Editing a minibinder against a DUF2169 protein

The surface this binder covers, on a DUF2169 domain-containing protein from Myxococcota, consists mostly of loops, with short stretches of strand and helix. The binder is a helical chain of 92 residues. All structures and binding effects here are model predictions, so experiments could tell a different story.

Target: MSQPPLDNKTDFAAHPQLLVDRDGEQLVTIVKASFELQDDGSLELAPPERTRGVRLADLPWEEKKPESVAYPADVCLFKPATDVIFVATAYAPNGKAVPSFDVRVEVGPLKKSLVVFGKRLWVDKGAALTAPAPIEQIDMRYDHAWGGRDDDDPAAPLEEPRNPIGTGVTRAPASLTHQPAPAIEDPSYPIRTAKTAPPPAGIGAVGRHWEPRRGYAGTYDAAWRENRAPLLPEDFDHRFNLCASPGLIADPPLAGGEPVRALNLTPEGALSFELPKVQVEIEFHVKDRAPVAFAPHLDTVLVDLYATGPQKPVAVEMVWRAHVKAPRRMKDARVIVRERGRA

Starting binder: MEDIYEKVDEALEKIRKLFKNTDSDDEEDEEIFEKLEALFEEFLDEMGDEVSEELRRLFEEIAKQRESMSFDFFVVLHEFYQIFLSIKQYFD

Modelled complex:
């Protein structure tokens, strides 16, 4: 591998990566700590066989539907806040199928509530819904939320840009008769008819080409093409790299130590723990430059509640990153990663 | 190994030239994407399993954007540029 030499003095994963941004080619180093919830409620580092690497690409819920993301990629130059992402199945309370139930997540100052409904069908040409059937569990993925597309008429296609993989979007509400309605709602924006068009509801990752992320990518016009390509546009906004659901982005960033609570995202119903307090230092040595060290903010917290059991405990990913102007050659750089504290 | 460097450098240079091209013909744009996809698949066949599998997923994610109603040729082209640049660092 021609990547720069990496002196990783931590038990965390670390990955140097070459990226292009607004100002030129950059060398980013991404550091990920993997923690697992213990029976006593504490978080401990994952053992070597379950240590999670830096993800280069999104990992979908299903291979055949790559736009339905479960675990987002970690690679980007900079996140200006903390992304908080849940990968989870929701479970009805007390193990009993019910027509609907609440889901709630809290991470420090961030709080979000959703409602899960059992199967409902559109009736009255999309003007009403059947009563929900009992439901025991559902994966918390954007496929089950408001959204989708209607491209039956290629001259007049329709799409929910905030969630093109969801359910409910149509140019012809009558065509929805006896079709499933979205299962996941924001309780502040209940779905009543096919024309309600609420904000899509979720707790996981949103797609890189969905709004609002797409809007932060900047303007790729003739002037950019002539004067700037292959650099990012001058109006590129690093908020493009934030992939958490609305309401789950912490600004100012989380510091570690925050309480995490989840309701109806485990078979037991309630989950509570505290994020570890971890400080990471990333130091760059590049030929013909003075060494530079960074103490970056925590920019990603991923809470993995999916398919948990004795061989897959509840896990938490924590990510930090720093970057410098790229070296002319990768071997002209050396990166040192250190842990400066853990409580 | 040298063949991989040459192919990646050629892909990066093709993409740089496409950014400078003022022709906005949609049919030519689609042909260009097809050529980039073919080159990428050839490259994946030459890489190791673990790295190629993650890059294949990234490529599929970006290629799916072509089906989006908000499709923007140069946004997607820039994302392909980033993939080929990232491949290059492994063979520098």
């Amino acid at each position: 591998m021609s990547q720069p030499p990496l002196d990783n003095k931590t038990d965390f994963a670390a990955h140097p990566q070459l990226l292009v941004d607004r100002d030129g080619e950059q060398l980013v180093t991404i550091v990920k700590a993997s923690f697992e919830l213990q029976d006593d409620g504490s978080l401990e580092l994952a053992p070597p066989e379950r240590t999670r690497g830096v993800r280069l690409a999104d990992l979908p819920w299903e291979e055949k539907k790559p736009e339905s993301v479960a675990y987002p990629a970690d690679v980007c130059l900079f996140k200006p806040a903390t992304d908080v992402i849940f990968v989870a199945t929701a479970y009805a309370p007390n193990g009993k199928a019910v027509p609907s139930f609440d889901v709630r997540v809290e991470v420090g100052p961030l709080k979000k509530s959703l409602v899960v409904f059992g199967k409902r069908l559109w009736v009255d040409k999309g003007a009403a819904l059947t009563a929900p059937a009992p439901i025991e569990q559902i994966d918390m993925r954007y496929d089950h939320a408001w959204g989708g597309r209607d491209d039956d008429d290629p001259a007049a296609p329709l799409e929910e840009p905030r969630n093109p993989i969801g359910t409910g979007v149509t140019r012809a509400p009558a065509s929805l008769t006896h079709q499933p309605a979205p299962a996941i709602e924001d309780p502040s924006y209940p779905i009543r008819t096919a024309k309600t068009a609420p904000p899509p509801a979720g707790i996981g990752a949103v797609g890189r080409h969905w709004e609002p992320r797409r809007g932060y990518a900047g303007t790729y016009d003739a002037a950019w093409r002539e004067n700037r390509a292959p650099l990012l546009p001058e109006d590129f906004d690093h908020r493009f790299n934030l992939c958490a659901s609305p309401g789950l982005i912490a600004d100012p960033p989380l510091a570690g130590g925050e309480p995490v609570r989840a309701l109806n995202l485990t078979p037991e119903g309630a989950l509570s723990f505290e994020l570890p307090k971890v400080q990471v230092e990333i130091e760059f040595h590049v030929k013909d430059r003075a060494p530079v060290a960074f103490a970056p903010h925590l920019d990603t917290v991923l809470v993995d509640l999916y398919a948990t059991g004795p061989q897959k405990p509840v896990a938490v990913e924590m990510v930090w990153r720093a970057h410098v102007k790229a070296p002319r050659r990768m071997k002209d750089a050396r990166v040192i990663v250190r842990e400066r504290g853990r409580a | 190994m040298e063949d991989i460097y040459e192919k990646v450098d050629e892909a990066l240079e093709k993409i740089r030239k496409l950014f400078k091209n003022t022709d906005s013909d949609d049919e030519e744009d689609e042909e260009i994407f097809e050529k980039l996809e073919a080159l990428f698949e050839e490259f994946l066949d030459e890489m190791g399993d673990e790295v190629s599998e993650e890059l294949r997923r990234l490529f599929e994610e970006i290629a799916k954007q072509r089906e989006s109603m908000s499709f923007d040729f140069f946004v997607v082209l820039h994302e392909f540029y980033q993939i080929f640049l990232s491949i290059k660092q492994y063979f520098d």

Each round edits the incumbent, the best design so far. Edited positions always belong to the binder.

1. Y81M/D92S replaces Tyr81, which rests on target Val20 and Pro230, and Asp92, which hydrogen-bonds to the backbone of target Met330. The verdict is greatly reduced predicted binding. The model cannot place this variant reliably, leaving the cause open, and the starting design stays.

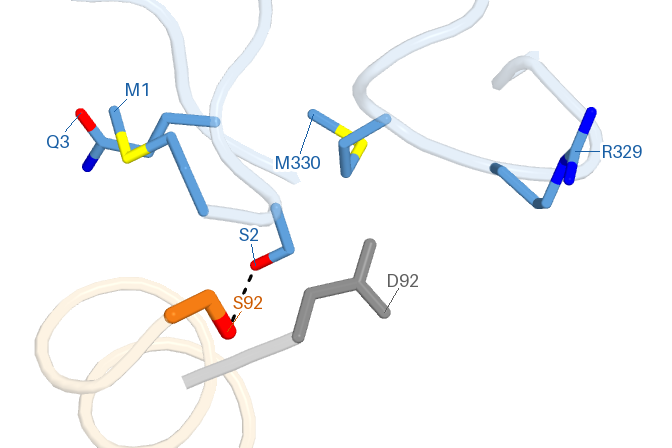
D92S near target Met1, Ser2, Arg329 and Met330, with the old side chain gray, the new one orange and target residues blue. The close-ups each come from a single predicted structure, whose polar contacts are dashed; the text counts only contacts that most of the models share.

2. R57K/F74L/E79L changes Arg57, lying against target Leu59; Phe74, against target Arg225; and Glu79, which forms a salt bridge with target Arg208 and a hydrogen bond with His209. Relative to the incumbent, the edits greatly weaken the modelled association. No dependable binding geometry emerges, though losing the charge pair may contribute.

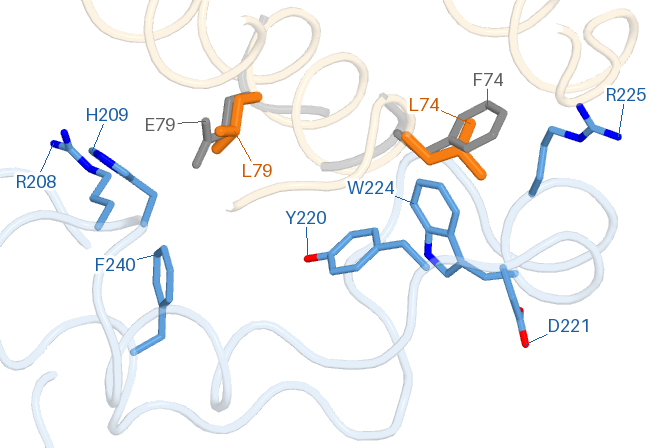
F74L/E79L beside target Arg208, His209, Trp224 and Arg225.

3. Q65M/E79N alters Gln65, which touches target His209, and again removes the acid facing target Arg208. Predicted affinity falls. The binder's placement is uncertain, so contacts cannot explain the drop.

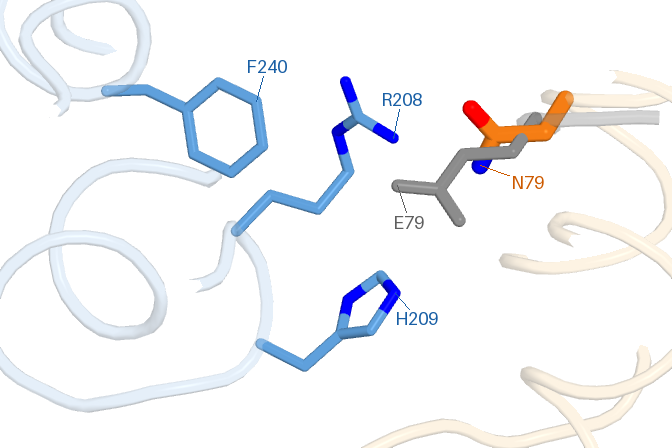
E79N with target Arg208, His209 and Phe240.

4. E79Q/L85I neutralizes Glu79 and reshapes Leu85, which sits on target Leu18, Leu19, Val20 and Glu25. The pair makes the binder less sticky in the model. The binder shifts, Gln79 only grazes target Arg208, and Ile85 loses target Leu19. Glutamine keeps glutamate's size, suggesting that charge matters, but isoleucine's branching could also be responsible.

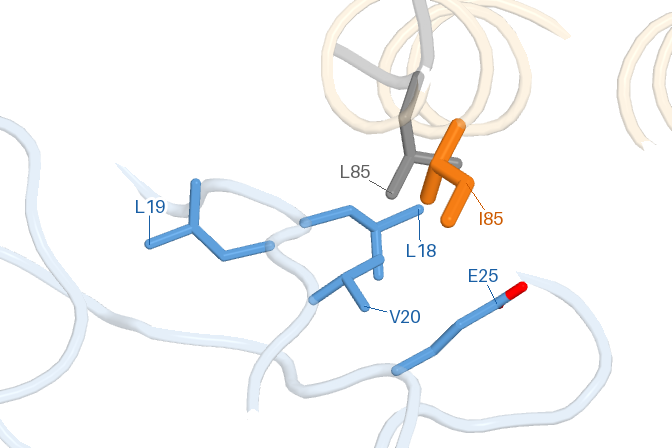
L85I against target Leu18, Leu19, Val20 and Glu25.

5. Q65S/F74E/F91Y edits Gln65 beside target His209, Phe74 beside target Arg225, and Phe91, which has no steady partner. This variant is predicted to underperform the incumbent. Glutamate could in principle pair with that arginine, but there is no trustworthy structure to show it.

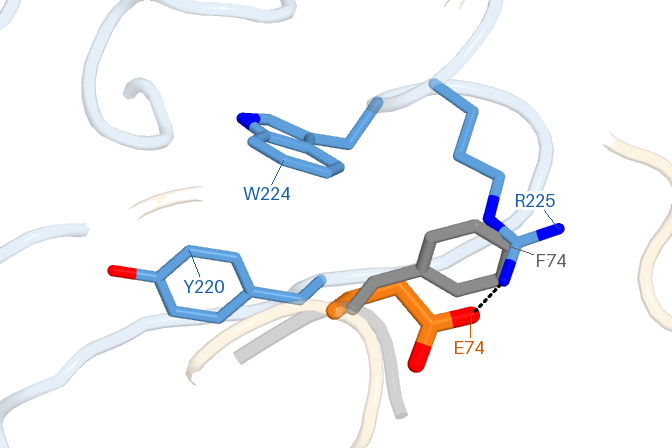
F74E near target Tyr220, Trp224 and Arg225.

6. S70R/V75Y enlarges loop residue Ser70, which skims target Glu159, His209 and Arg214, and helix 4's Val75, which meets target Tyr220. With these substitutions, the binder is expected to bind far more strongly and becomes the incumbent. Arg70 forms salt bridges with target Glu159 and Glu211 and hydrogen-bonds to the His209 backbone. Tyr75 spreads across target Arg214, Ala217 and Tyr220. Both apparently reach surface that the shorter residues left unused, though their contributions cannot be separated.

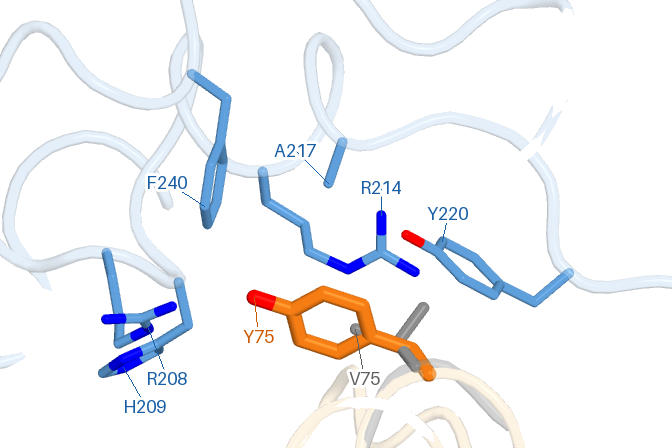
V75Y among target Arg214, Ala217 and Tyr220.

7. E79I/Q82T/S86A changes three helix 4 residues: Glu79, paired with target Arg208; Gln82, hydrogen-bonded to the backbone of target Val20; and Ser86, brushing target Gln17 and Leu18. The computed verdict is sharply reduced binding, without a reliable placement. Lost polar contacts may matter, as may adding two beta-branched residues, which tend to suit helices poorly.

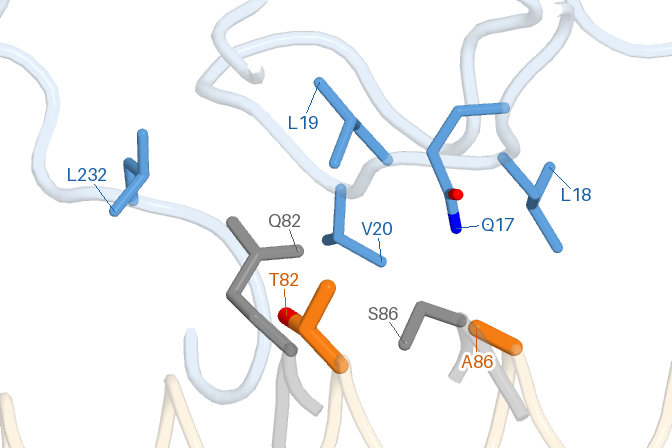
Q82T/S86A beside target Gln17, Leu18, Leu19 and Val20.

8. H78N/D92M replaces His78, nestled among target Tyr220, Trp224, Pro230 and Leu232, and Asp92, touching target Ser2, Arg329 and Met330. The predicted association weakens greatly. Asn78 keeps a hydrogen bond to the target's Pro230 backbone but loses Tyr220 and Leu232, while Met92 trades target Arg329 for Leu18 and drops a hydrogen bond to Met330. The histidine ring plausibly supplies packing that asparagine cannot.

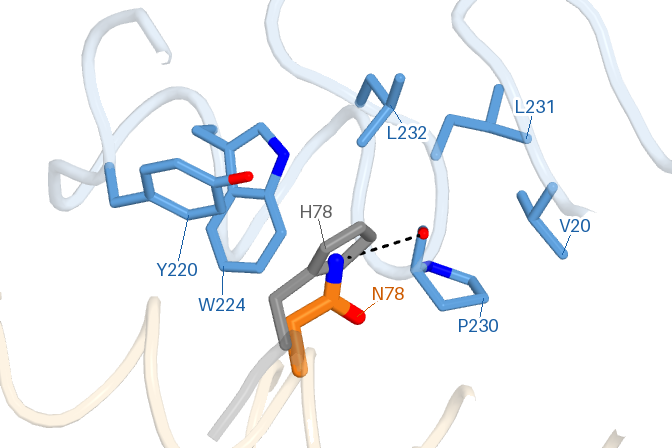
H78N among target Tyr220, Trp224, Pro230 and Leu232.

9. M69R/S86M swaps Met69, lying across target Arg149, Asp151 and Pro157 through Glu159, and the lightly engaged Ser86. Predicted affinity rises, and both edits carry forward. Arg69 touches target Pro157 and hydrogen-bonds through its backbone to Glu159. Met86 settles on target Gln17 and Leu19, and binder Gln89 gains a hydrogen bond to that glutamine. Fuller coverage of the target strand may explain the gain.

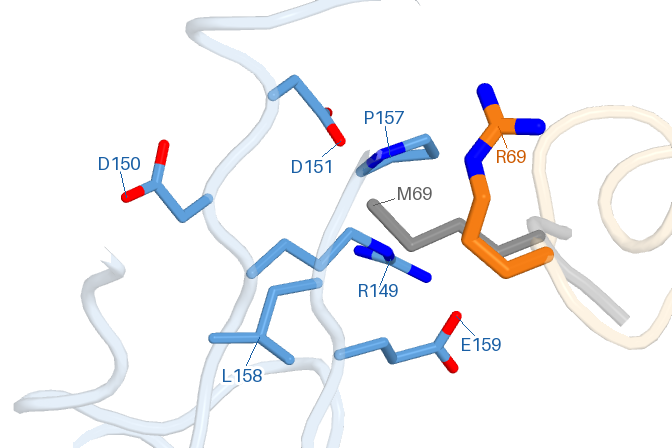
M69R beside target Arg149, Asp151, Pro157 and Glu159.

10. E54Q/L85F/D92S edits Glu54, hydrogen-bonded to the backbone of target Leu56; Leu85, on the strand patch; and Asp92, now salt-bridged to target Arg329. The modelled binder is about as sticky as before, so the incumbent stays. Gln54 and Phe85 keep their predecessors' partners. Ser92 gives up the salt bridge, suggesting it is dispensable.

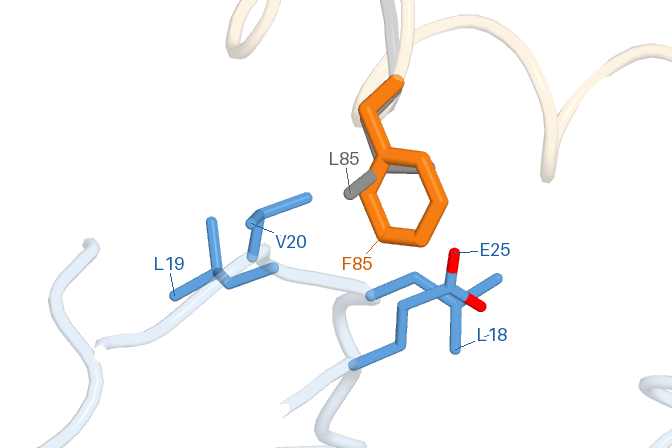
L85F against target Leu18, Leu19, Val20 and Glu25.

11. R57E/Q89L replaces two residues that hydrogen-bond to the target backbone: Arg57 at target Asp58, and Gln89 at target Gln3, Pro16 and Leu18. The variant falls far short of the incumbent in predicted binding. Glu57 has no steady contact, and Leu89 still touches the target but loses the hydrogen bonds. That loss may hurt, as may bringing an acid near target Asp58 and Glu63.

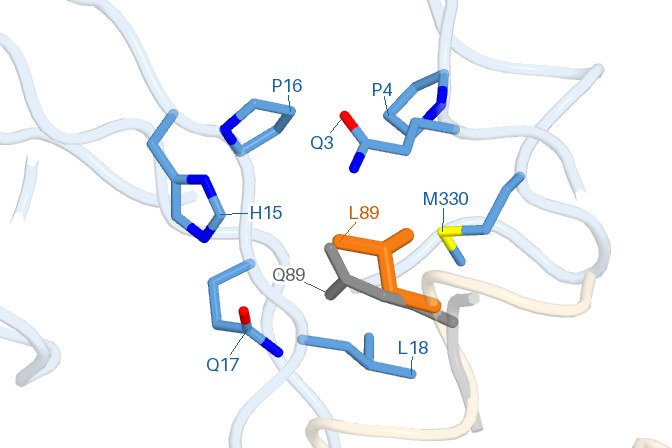
Q89L among target Gln3, Pro16, Gln17, Leu18 and Met330.

12. E54Y/R69M/L85N changes Glu54 on target Leu56, Arg69 on target Pro157, and Leu85 on the strand patch. So edited, the binder is expected to bind less strongly. Met69 recovers its earlier contacts, but Tyr54 loses the backbone hydrogen bond and Asn85 hardly reaches the target. A small polar side chain probably suits that largely hydrophobic patch poorly.

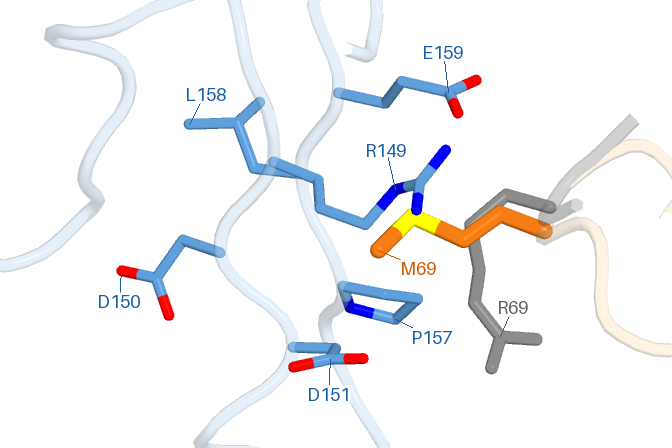
R69M near target Arg149, Asp151, Pro157, Leu158 and Glu159.

13. E54Q/L58G/D92Q revisits Glu54 at target Leu56 and Asp92 at target Arg329, and strips Leu58, which only brushes target Leu56, Ala57 and Arg208. The verdict is essentially unchanged predicted binding, and the edits are set aside. Gln54 preserves the hydrogen bond, while Gly58 and Gln92 make marginal contact, implying that those two positions contribute little.

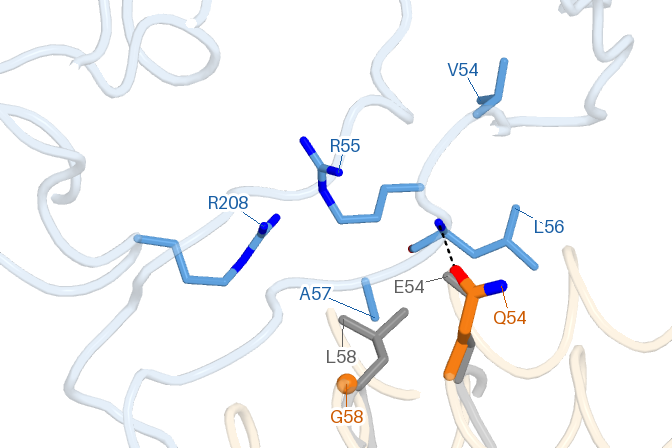
E54Q/L58G beside target Leu56, Ala57 and Arg208.

14. R57Y/R69P/L85F replaces Arg57 at the target's Asp58 backbone, Arg69 at target Pro157 and Glu159, and Leu85 on the strand patch. The edits strengthen the modelled association and enter the incumbent. Tyr57 lies against target Leu59, Pro60 and Glu63, while Pro69 and Phe85 keep the same neighbors. Added aromatic packing and a stiffer binder loop are plausible reasons, but neither is tested alone.

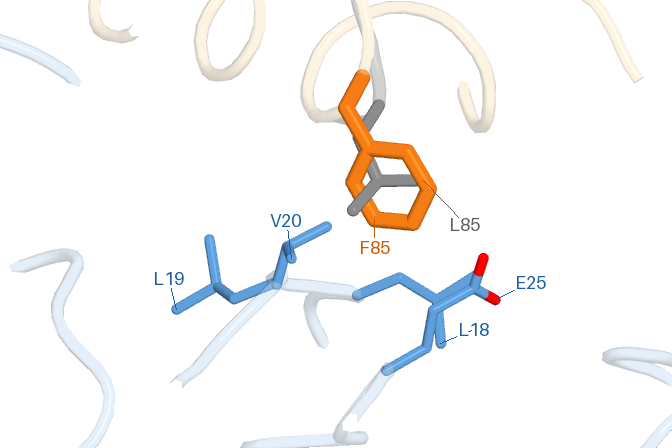
L85F with target Leu18, Leu19, Val20 and Glu25.

15. V51I/L55F/E67D alters helix 3, where Val51 grazes target Leu56, Leu55 rests on it, and Glu67 has no steady partner. Predicted affinity stays roughly level, and the incumbent remains. Ile51 and Phe55 both contact target Leu56, and Asp67 skims target Arg149. Binder Glu54 loses its hydrogen bond, perhaps offsetting the extra packing.

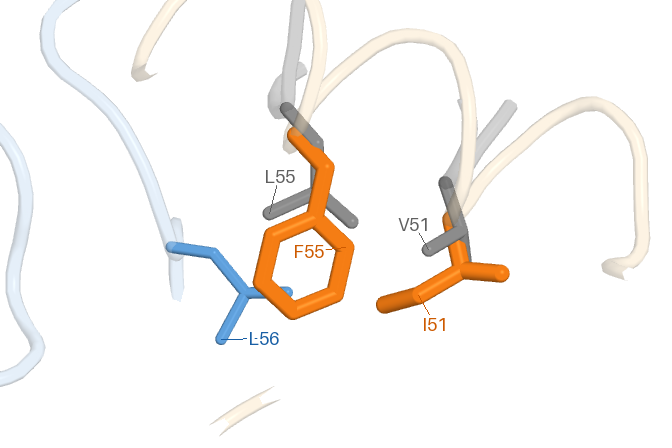
V51I/L55F around target Leu56.

The best design comes from round 14. It carries R57Y/M69P/S70R/V75Y/L85F/S86M and is predicted to bind far better than the start, with a confidently modelled interface.

Final binder: MEDIYEKVDEALEKIRKLFKNTDSDDEEDEEIFEKLEALFEEFLDEMGDEVSEELRYLFEEIAKQRESPRFDFFYVLHEFYQIFFMIKQYFD

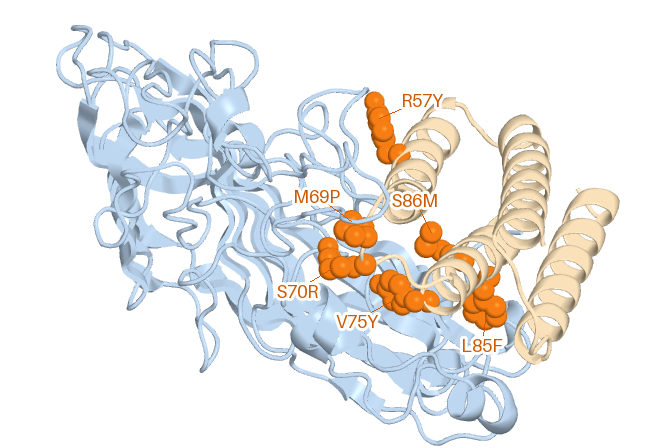
The final complex, with the target pale blue, the binder pale orange and side chains that differ from the start as orange spheres.

For this target, the predictions favor an interface built on binder helix 4 and the loop before it. They favor complementary charges, with Arg70 meeting target Glu159 and Glu211, and Glu79 facing target Arg208. They also favor rings at binder positions 75 and 78 around target Tyr220, leucine or phenylalanine at 85 and methionine at 86 over the target strand, and glutamines at 82 and 89 to hydrogen-bond with its backbone. On binder helix 3, tyrosine at 57 appears to suit the target's Leu59 and Pro60.

Binder positions 58, 69 and 92 look more tolerant. Because every round combines edits, the cautions are inferences: avoid neutralizing Glu79, shrinking His78, removing Gln89's amide, placing an acid at 57, or putting a small polar residue at 85.